# Fitting a minibinder to beta-scruin

A phenylalanine set in a loop, among aliphatic side chains, marks this site on beta-scruin from Trichonephila inaurata madagascariensis. All structures and effects on binding described here are computed predictions, not laboratory measurements.

Target sequence: MGAGVCSHRGQVWVIGGMSESRGKINLIHEIRCYDPQMGEWIRNIPNLPYPRAFIGAVECMNRVFVMGGTSYADSDIYSDELNSLDEVIYFEEDDRTWKTITPMMDPRHFVGAAAVGKSLFALGGLSSFQKEAIDEVNVYTETNKQWHKCTNLPVSLCGFAATTIPSILN

Starting binder: ESLTLNVIVMPVRDDDGDLNWIIIFYPGKDSDVDDNDVIVVDISVDSDGILTITVEFDGKTVTFTTAVDPDDPTLIEVRV

Modelled complex:
């Protein structure tokens, strides 16, 4: 529940999430990859630096990006309180580690993620620091390596599906 | 009564200035569906800029069309 899902190099990546056991919420830091050609689930990707759920996940620049989500409010003791994250990370295959880029302008979970060219889009979502759904769309460009306000959704949204299509030439 | 699916088709420009589209799906305001996952099955576009989109939502397959606006988001309500 609450895992990020995206496709990368012919595999489906299922990233993080949460489970409930005996009334206790447990955040997940594992990545499971499904290879449809082999018909198998593979666990060869290093765990997230710390567990998180309700993340935005998307492939961009031939890398898997994970943005936002919710995690334990106190990382030292794994408290029952969860806070939204502004963190954005990607998996670097050369050294098989997760790398951090510029965080989003605000913490978000249930955030939509999209990629257009080399740009990342953070779409709406929720924040544990405010109770209302967000309508802001922010863009990260590889050229600037910074997040900027791009536009607003016509409505405040969280927990939605997003996809992209290339430019229409006619 | 049938379920509804809201769709936003939002224009964005890439680093080269080329028009691209972000498509967002969310359930209708009064939907009773507990699991609102949407699976995009197919997207195609004709020479007039008409999109044809097929999705799976609530165990049903729905196909619909929309014209796009290069300057403003388009909001569509689809009966499932």
């Amino acid at each position: 529940m609450g895992a990020g899902v995206c496709s990368h190099r012919g595999q489906v990546w299922v990233i993080g999430g949460m489970s409930e056991s005996r009334g206790k919420i447990n955040l997940i830091h594992e990545i499971r990859c499904y290879d449809p050609q082999m018909g198998e689930w593979i666990r060869n990707i290093p765990n997230l630096p710390y567990p998180r759920a309700f993340i935005g996940a998307v492939e961009c620049m031939n890398r898997v990006f994970v943005m936002g989500g919710t995690s334990y409010a106190d990382s030292d003791i794994y408290s029952d309180e969860l806070n939204s994250l502004d963190e954005v990370i990607y998996f670097e295959e050369d050294d098989r580690t997760w790398k951090t880029i510029t965080p989003m302008m605000d913490p978000r979970h249930f955030v939509g993620a999209a990629a257009v060219g080399k740009s990342l889009f953070a779409l709406g979502g929720l924040s544990s620091f405010q109770k209302e759904a967000i309508d802001e769309v922010n863009v990260y460009t590889e050229t600037n390596k910074q997040w900027h306000k791009c536009t607003n959704l016509p409505v405040s949204l969280c927990g939605f599906a997003a996809t992209t299509i290339p430019s229409i030439l006619n | 009564e049938s379920l509804t699916l809201n769709v936003i088709v939002m224009p964005v420009r890439d680093d080269d200035g080329d028009l691209n589209w972000i498509i967002i799906f969310y359930p209708g305001k009064d939907s009773d569906v507990d699991d609102n996952d949407v699976i995009v099955v197919d997207i195609s576009v004709d020479s007039d800029g008409i999109l044809t989109i097929t999705v799976e939502f609530d165990g049903k397959t729905v196909t619909f069309t929309t014209a796009v606006d290069p300057d403003d988001p388009t909001l569509i309500e689809v009966r499932v």

The binder has 80 residues, and every residue numbered above 100 belongs to the target. Each candidate is made from the template, the best design so far, and compared with it.

## Candidate 1

I24E and Y26D alter binder strand 2, where I24 rests on the target's L123 and F160, and Y26 on L157. Relative to the template, the pair greatly weakens the predicted association. No reliable pose emerges, probably because carboxylates are costly to bury against hydrophobic side chains.

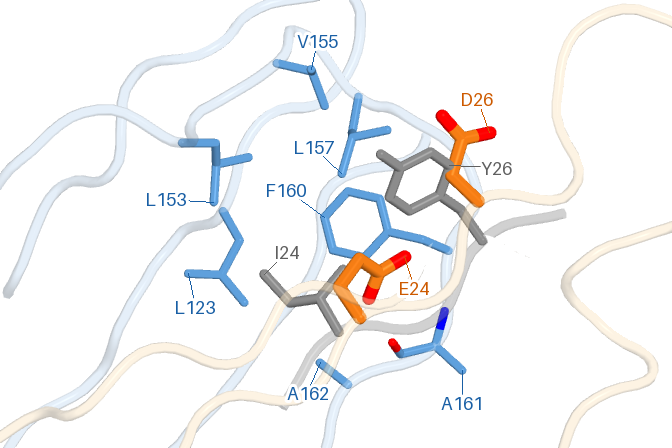
I24E and Y26D laid onto the template's pose near L123, L157 and F160, with old side chains gray, new ones orange and target residues blue. These views use one predicted model apiece and draw its polar contacts as dashes; the text follows the consensus of the predictions, so the two can differ.

## Candidate 2

I8R replaces a strand 1 contact with P154, and L19F enlarges a strand 2 residue that grazes S167 and I168. The variant looks like a worse binder in the model. Its placement is uncertain. Arginine may suit the proline ring poorly, though F19 could also be responsible.

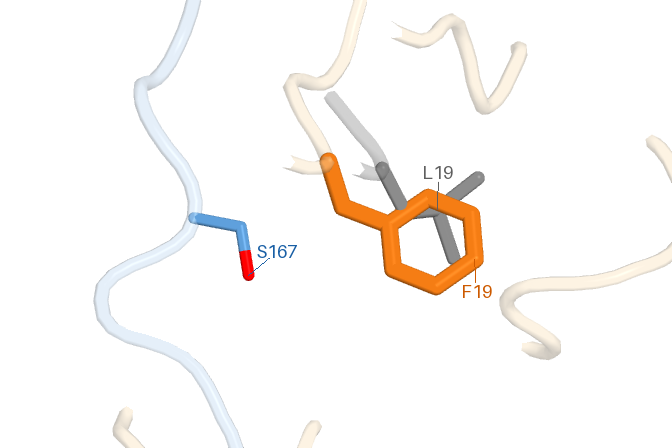
L19F beside the target's S167.

## Candidate 3

I22N changes a strand 2 residue nestled against A114, F121 and L123, while V38D changes a loop residue skimming A161. The pair is predicted to leave the binder holding on far less tightly. No convincing complex forms, plausibly because an amide cannot replace isoleucine in that greasy patch.

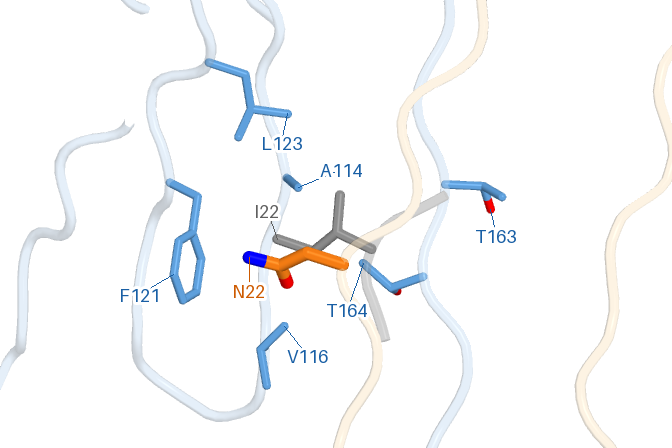
I22N laid onto the template's pose near A114, F121 and L123.

## Candidate 4

M10E puts an acid where strand 1 meets V137 and L153, and L19F returns beside S167 and I168. Together they sharply weaken predicted binding. The pose is unresolved; burying a charge is a likely cost, although L19F is again not isolated.

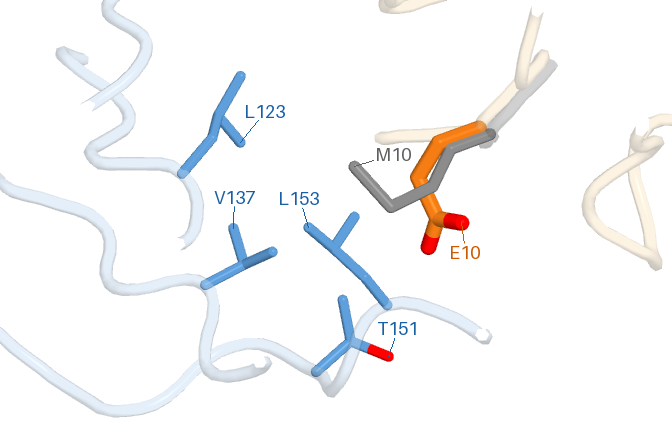
M10E near the target's V137, T151 and L153.

## Candidate 5

V38I and S47N alter loop residues that brush A161 and N170, respectively. If both are applied, binding is expected to stay flat. I38 still only skims A161 and N47 finds no lasting partner, so neither seems to add useful surface.

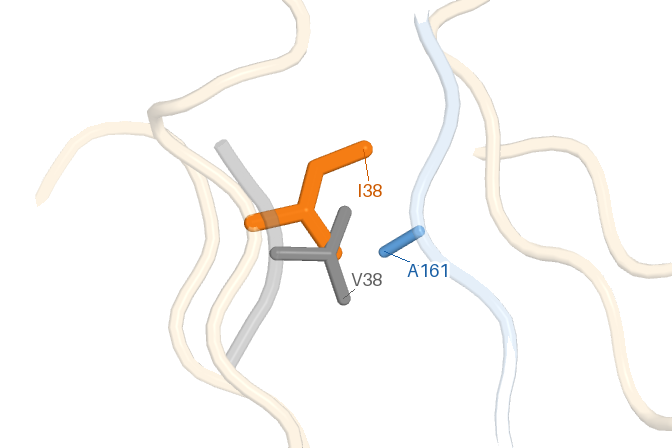
V38I beside the target's A161.

## Candidate 6

M10Y replaces the methionine lying against V137 and L153, and S47Q lengthens the loop residue near N170. Relative to the template, the pair greatly strengthens the predicted association, and this candidate becomes the template.

Y10 keeps both contacts, leans on T151 and hydrogen-bonds to its backbone, while Q47 only grazes N170. The pose shifts: the binder's P73 reaches T151, W21 leaves I168 and I24 leaves L123. Tyrosine, combining a broad ring with a hydroxyl, is a plausible source of the gain, but the substitutions are not tested separately.

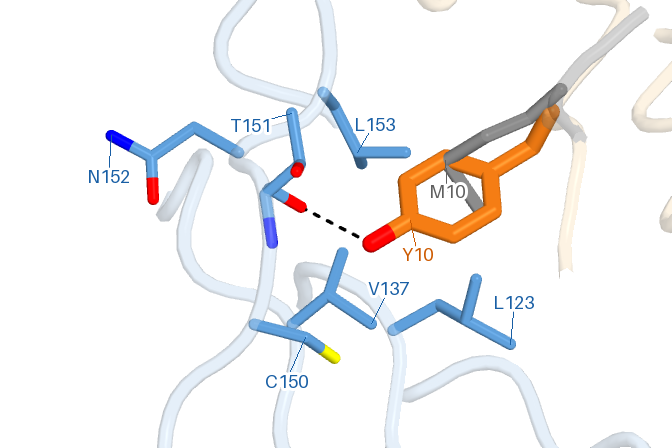
M10Y among the target's V137, T151 and L153.

## Candidate 7

L19K, I22T and V45S replace three aliphatic residues. The L19 backbone now bonds to S167, I22 sits against A114, V116, F121 and L123, and V45 in strand 3 has no stable partner. The variant looks like a worse binder in the prediction.

K19 keeps its backbone bonds and lies against S167, T22 hydrogen-bonds to T164, and S45 to the S167 backbone. These additions apparently fail to repay the hydrophobic packing lost at position 22.

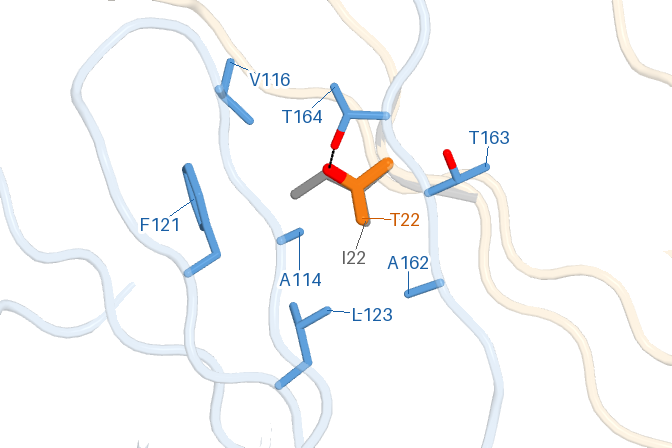
I22T near the target's F121, L123 and T164.

## Candidate 8

L19N changes the residue backbone-bonded to S167, and I24L reshapes the side chain on F160. The modelled binder probably holds the target just as tightly. L24 additionally reaches L123, L153 and A162, whereas N19 loses the S167 bonds. Gain and loss may cancel, and the template stays.

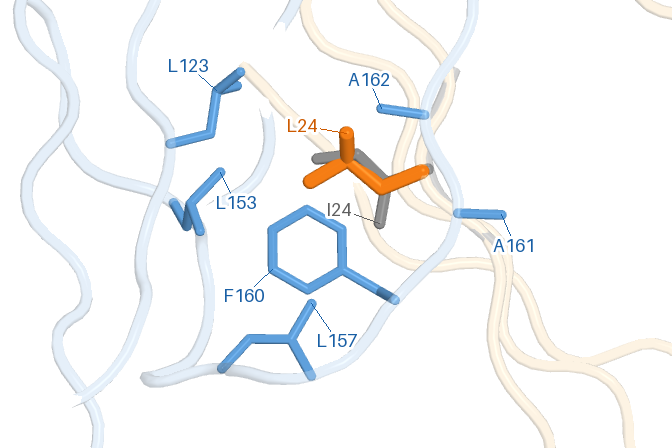
I24L among the target's L123, L153, F160 and A162.

## Candidate 9

Y10F removes the hydroxyl from the residue bonded to T151, and L19F adds a ring beside S167. I23R replaces a strand 2 residue that pairs with the T163 backbone and touches I165. The trio severely weakens predicted binding. With no dependable pose, a lost hydrogen bond, added bulk and a charge beside I165 all remain possible causes.

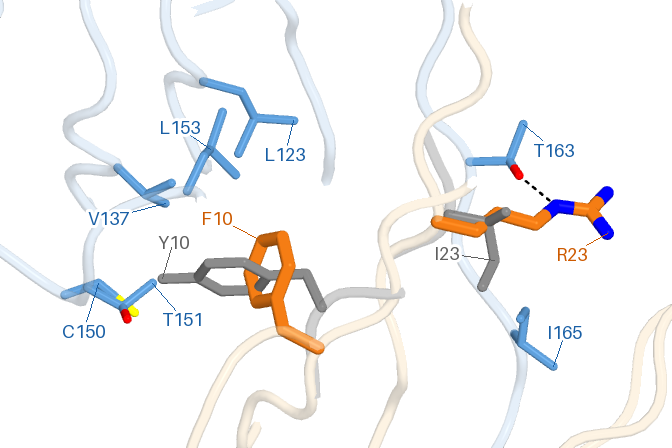
Y10F and I23R with the target's V137, T151, T163 and I165.

## Candidate 10

I8Y and I22F bring rings to the P154 contact and the F121 patch, while P73A trims a loop residue touching T151 and P154. If all three are applied, binding is expected to fall steeply. The binder cannot be placed with confidence. Disturbing two partners of P154 at once may be the cause.

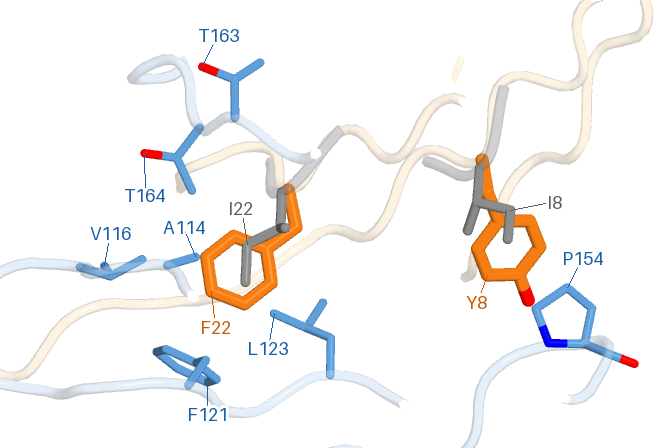
I22F and I8Y with the target's F121, L123 and P154.

## Candidate 11

In strand 2, D18L replaces an acid grazing S167, and F25L changes a residue that packs and backbone-pairs with A161. In strand 3, D46T replaces an acid brushing N170. Relative to the template, these strengthen the predicted association, and all three are carried forward.

T46 settles against I168 and N170, L18 has no persistent contact, and L25 hardly meets A161. The binder's S44 also gains I168, W21 bonds to S167 and I24 reaches A162. A closer fit along the target's C-terminal tail, or less negative charge, could explain the gain.

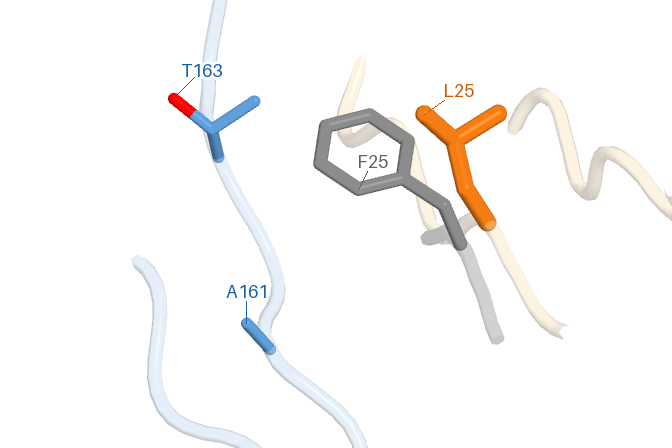
F25L beside the target's A161 and T163.

## Candidate 12

I23M and Y26H alter the side chains resting on I165 and L157. The modelled variant looks like a worse binder than the template. Both contacts survive, as does backbone pairing with T163, so the local contacts do not explain the drop. Elsewhere, Q47 loses a hydrogen bond to S167 and P73 leaves P154, which may contribute.

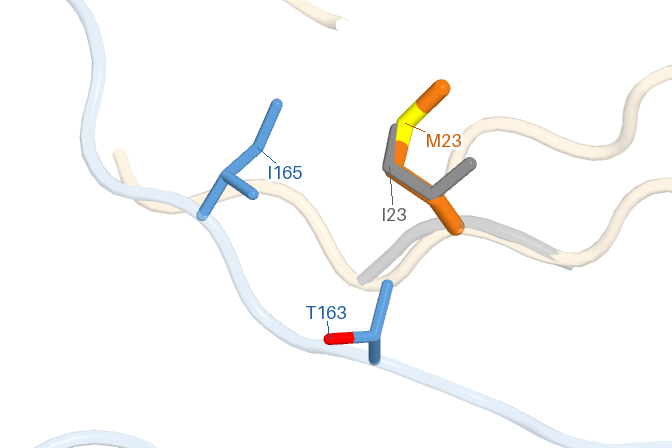
I23M beside the target's T163 and I165.

## Candidate 13

I22F enlarges the residue in the F121 patch, and L25Y replaces one skimming A161. The pair is predicted to leave the binder attached just as tightly, and is not kept. F22 retains all of isoleucine's partners and adds T164, while Y25 makes no stable contact. The patch appears to accept a ring, suggesting that I22F alone does not explain candidate 10.

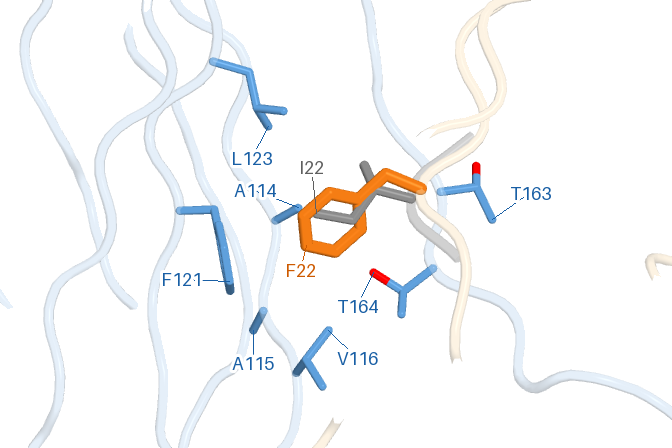
I22F among the target's A114, V116, F121, L123 and T164.

## Candidate 14

N20Q lengthens a strand 2 residue on V116. Q47S shortens one that now hydrogen-bonds to S167 and pairs with the I168 backbone. Together they have no clear effect on predicted binding. Q20 adds P166, and S47 keeps only the backbone bond, which may matter more than its side chain.

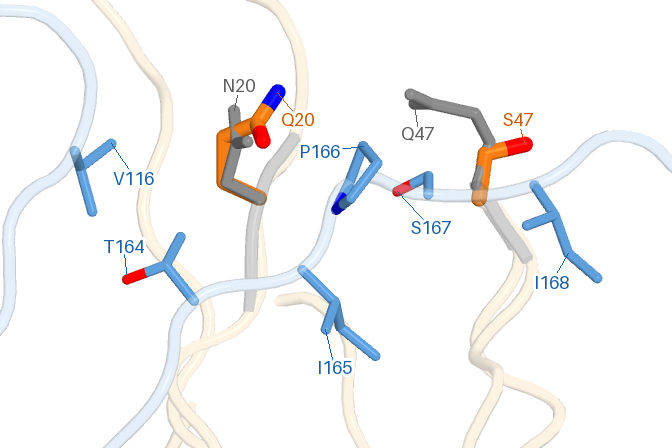
N20Q and Q47S with the target's V116, P166, S167 and I168.

## Candidate 15

L19M changes the residue backbone-bonded to S167, and T46V removes a hydroxyl beside I168 and N170. If both are applied, computed binding stays about level. M19 preserves the bonds, as might be expected for main-chain interactions. V46 retains I168 alone, hinting that the N170 contact is dispensable.

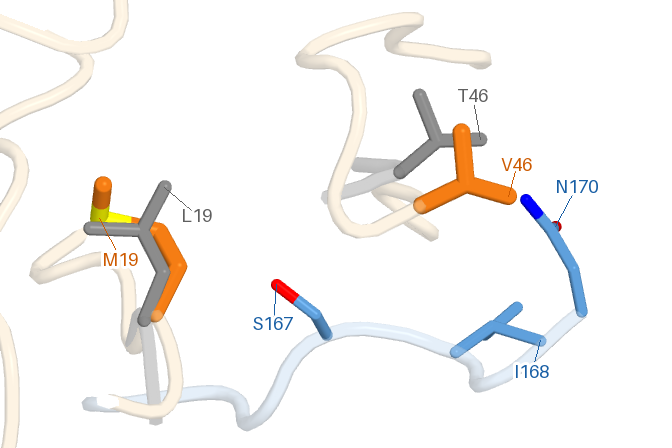
T46V and L19M with the target's S167, I168 and N170.

## Candidate 16

I24V shortens the side chain on F160 and A162, and T74I alters a strand 6 residue at the edge of P154. Relative to the template, the predicted association is essentially unaltered. V24 loses A162 but holds F160, and I74 remains peripheral. A smaller aliphatic residue seems sufficient at position 24.

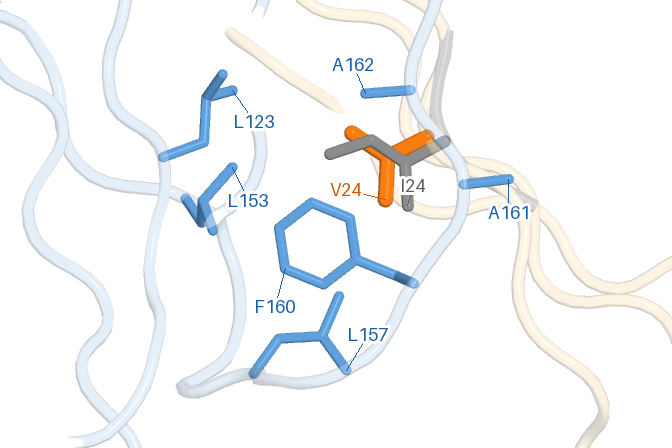
I24V near the target's F160 and A162.

## Candidate 17

Y10M restores methionine at the contact with V137, T151 and L153. V12A trims a strand 1 residue on V116 and F121, and Y26N replaces the ring on L157. The variant looks like a worse binder in the model.

M10 touches F121 and V137 but loses T151 and L153, A12 keeps its partners, and N26 scarcely reaches L157. Losing both rings and the T151 hydrogen bond is a likely reason.

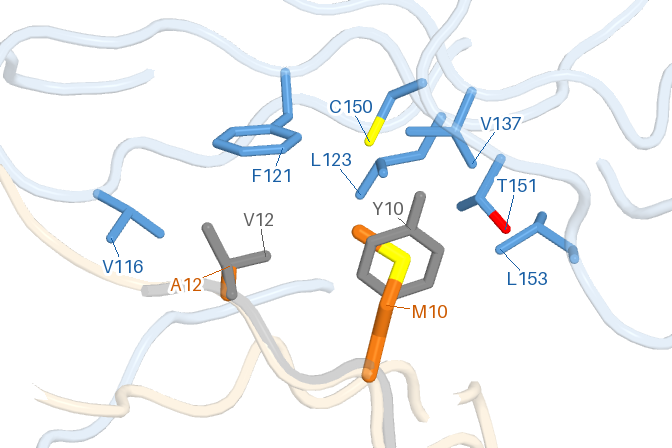
Y10M and V12A with the target's V116, F121, V137 and T151.

## Candidate 18

D15S changes a loop residue with no regular partner, I22K puts a charge into the F121 patch, and Y26M replaces the ring on L157. The trio is predicted to leave the binder gripping far less tightly. No trustworthy pose remains. Burying lysine is the likeliest cost, consistent with the other polar substitutions at position 22.

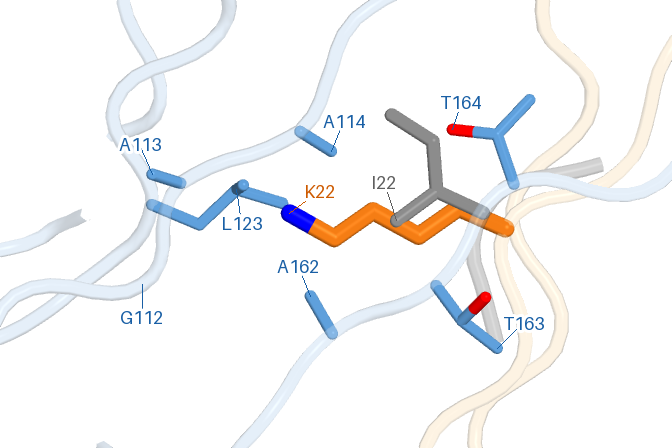
I22K laid onto the template's pose near A114, L123 and T164.

## The best design

Candidate 11 is the best overall, carrying M10Y, D18L, F25L, D46T and S47Q. It is predicted to bind far better than the starting design, with a confidently modelled interface.

Final sequence: ESLTLNVIVYPVRDDDGLLNWIIILYPGKDSDVDDNDVIVVDISVTQDGILTITVEFDGKTVTFTTAVDPDDPTLIEVRV

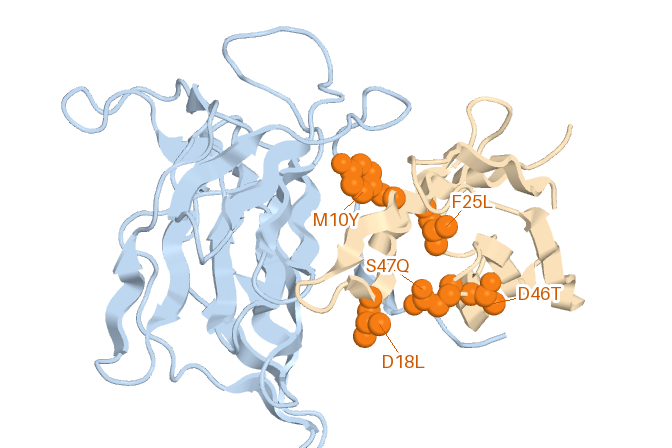
The whole final complex, with the target pale blue, the binder pale orange and side chains that differ from the start as orange spheres.

## What this target wants

The predictions favor a binder whose strand 2 pairs with the target's backbone at T163, I165 and S167 while presenting hydrophobic side chains. Position 22 suits isoleucine or phenylalanine against the F121 patch, and position 24 accepts isoleucine, leucine or valine against F160. Tyrosine is favored at position 10, where it covers V137 and L153 and bonds to the T151 backbone.

The binder's I8, I23, Y26 and P73 look worth keeping, although they are only ever changed alongside other residues. Positions 44 to 47 follow the target's tail around I168, partly through backbone bonds, with some side-chain freedom at 46 and 47.

The predictions disfavor candidates with charges at positions 8, 10, 22, 23, 24 or 26, or with small polar residues replacing the packing at 22 or 26. Every candidate containing L19F also fares worse, though its own share is unknown. Extra hydrogen bonds appear to help when they accompany hydrophobic packing, but not when they replace it.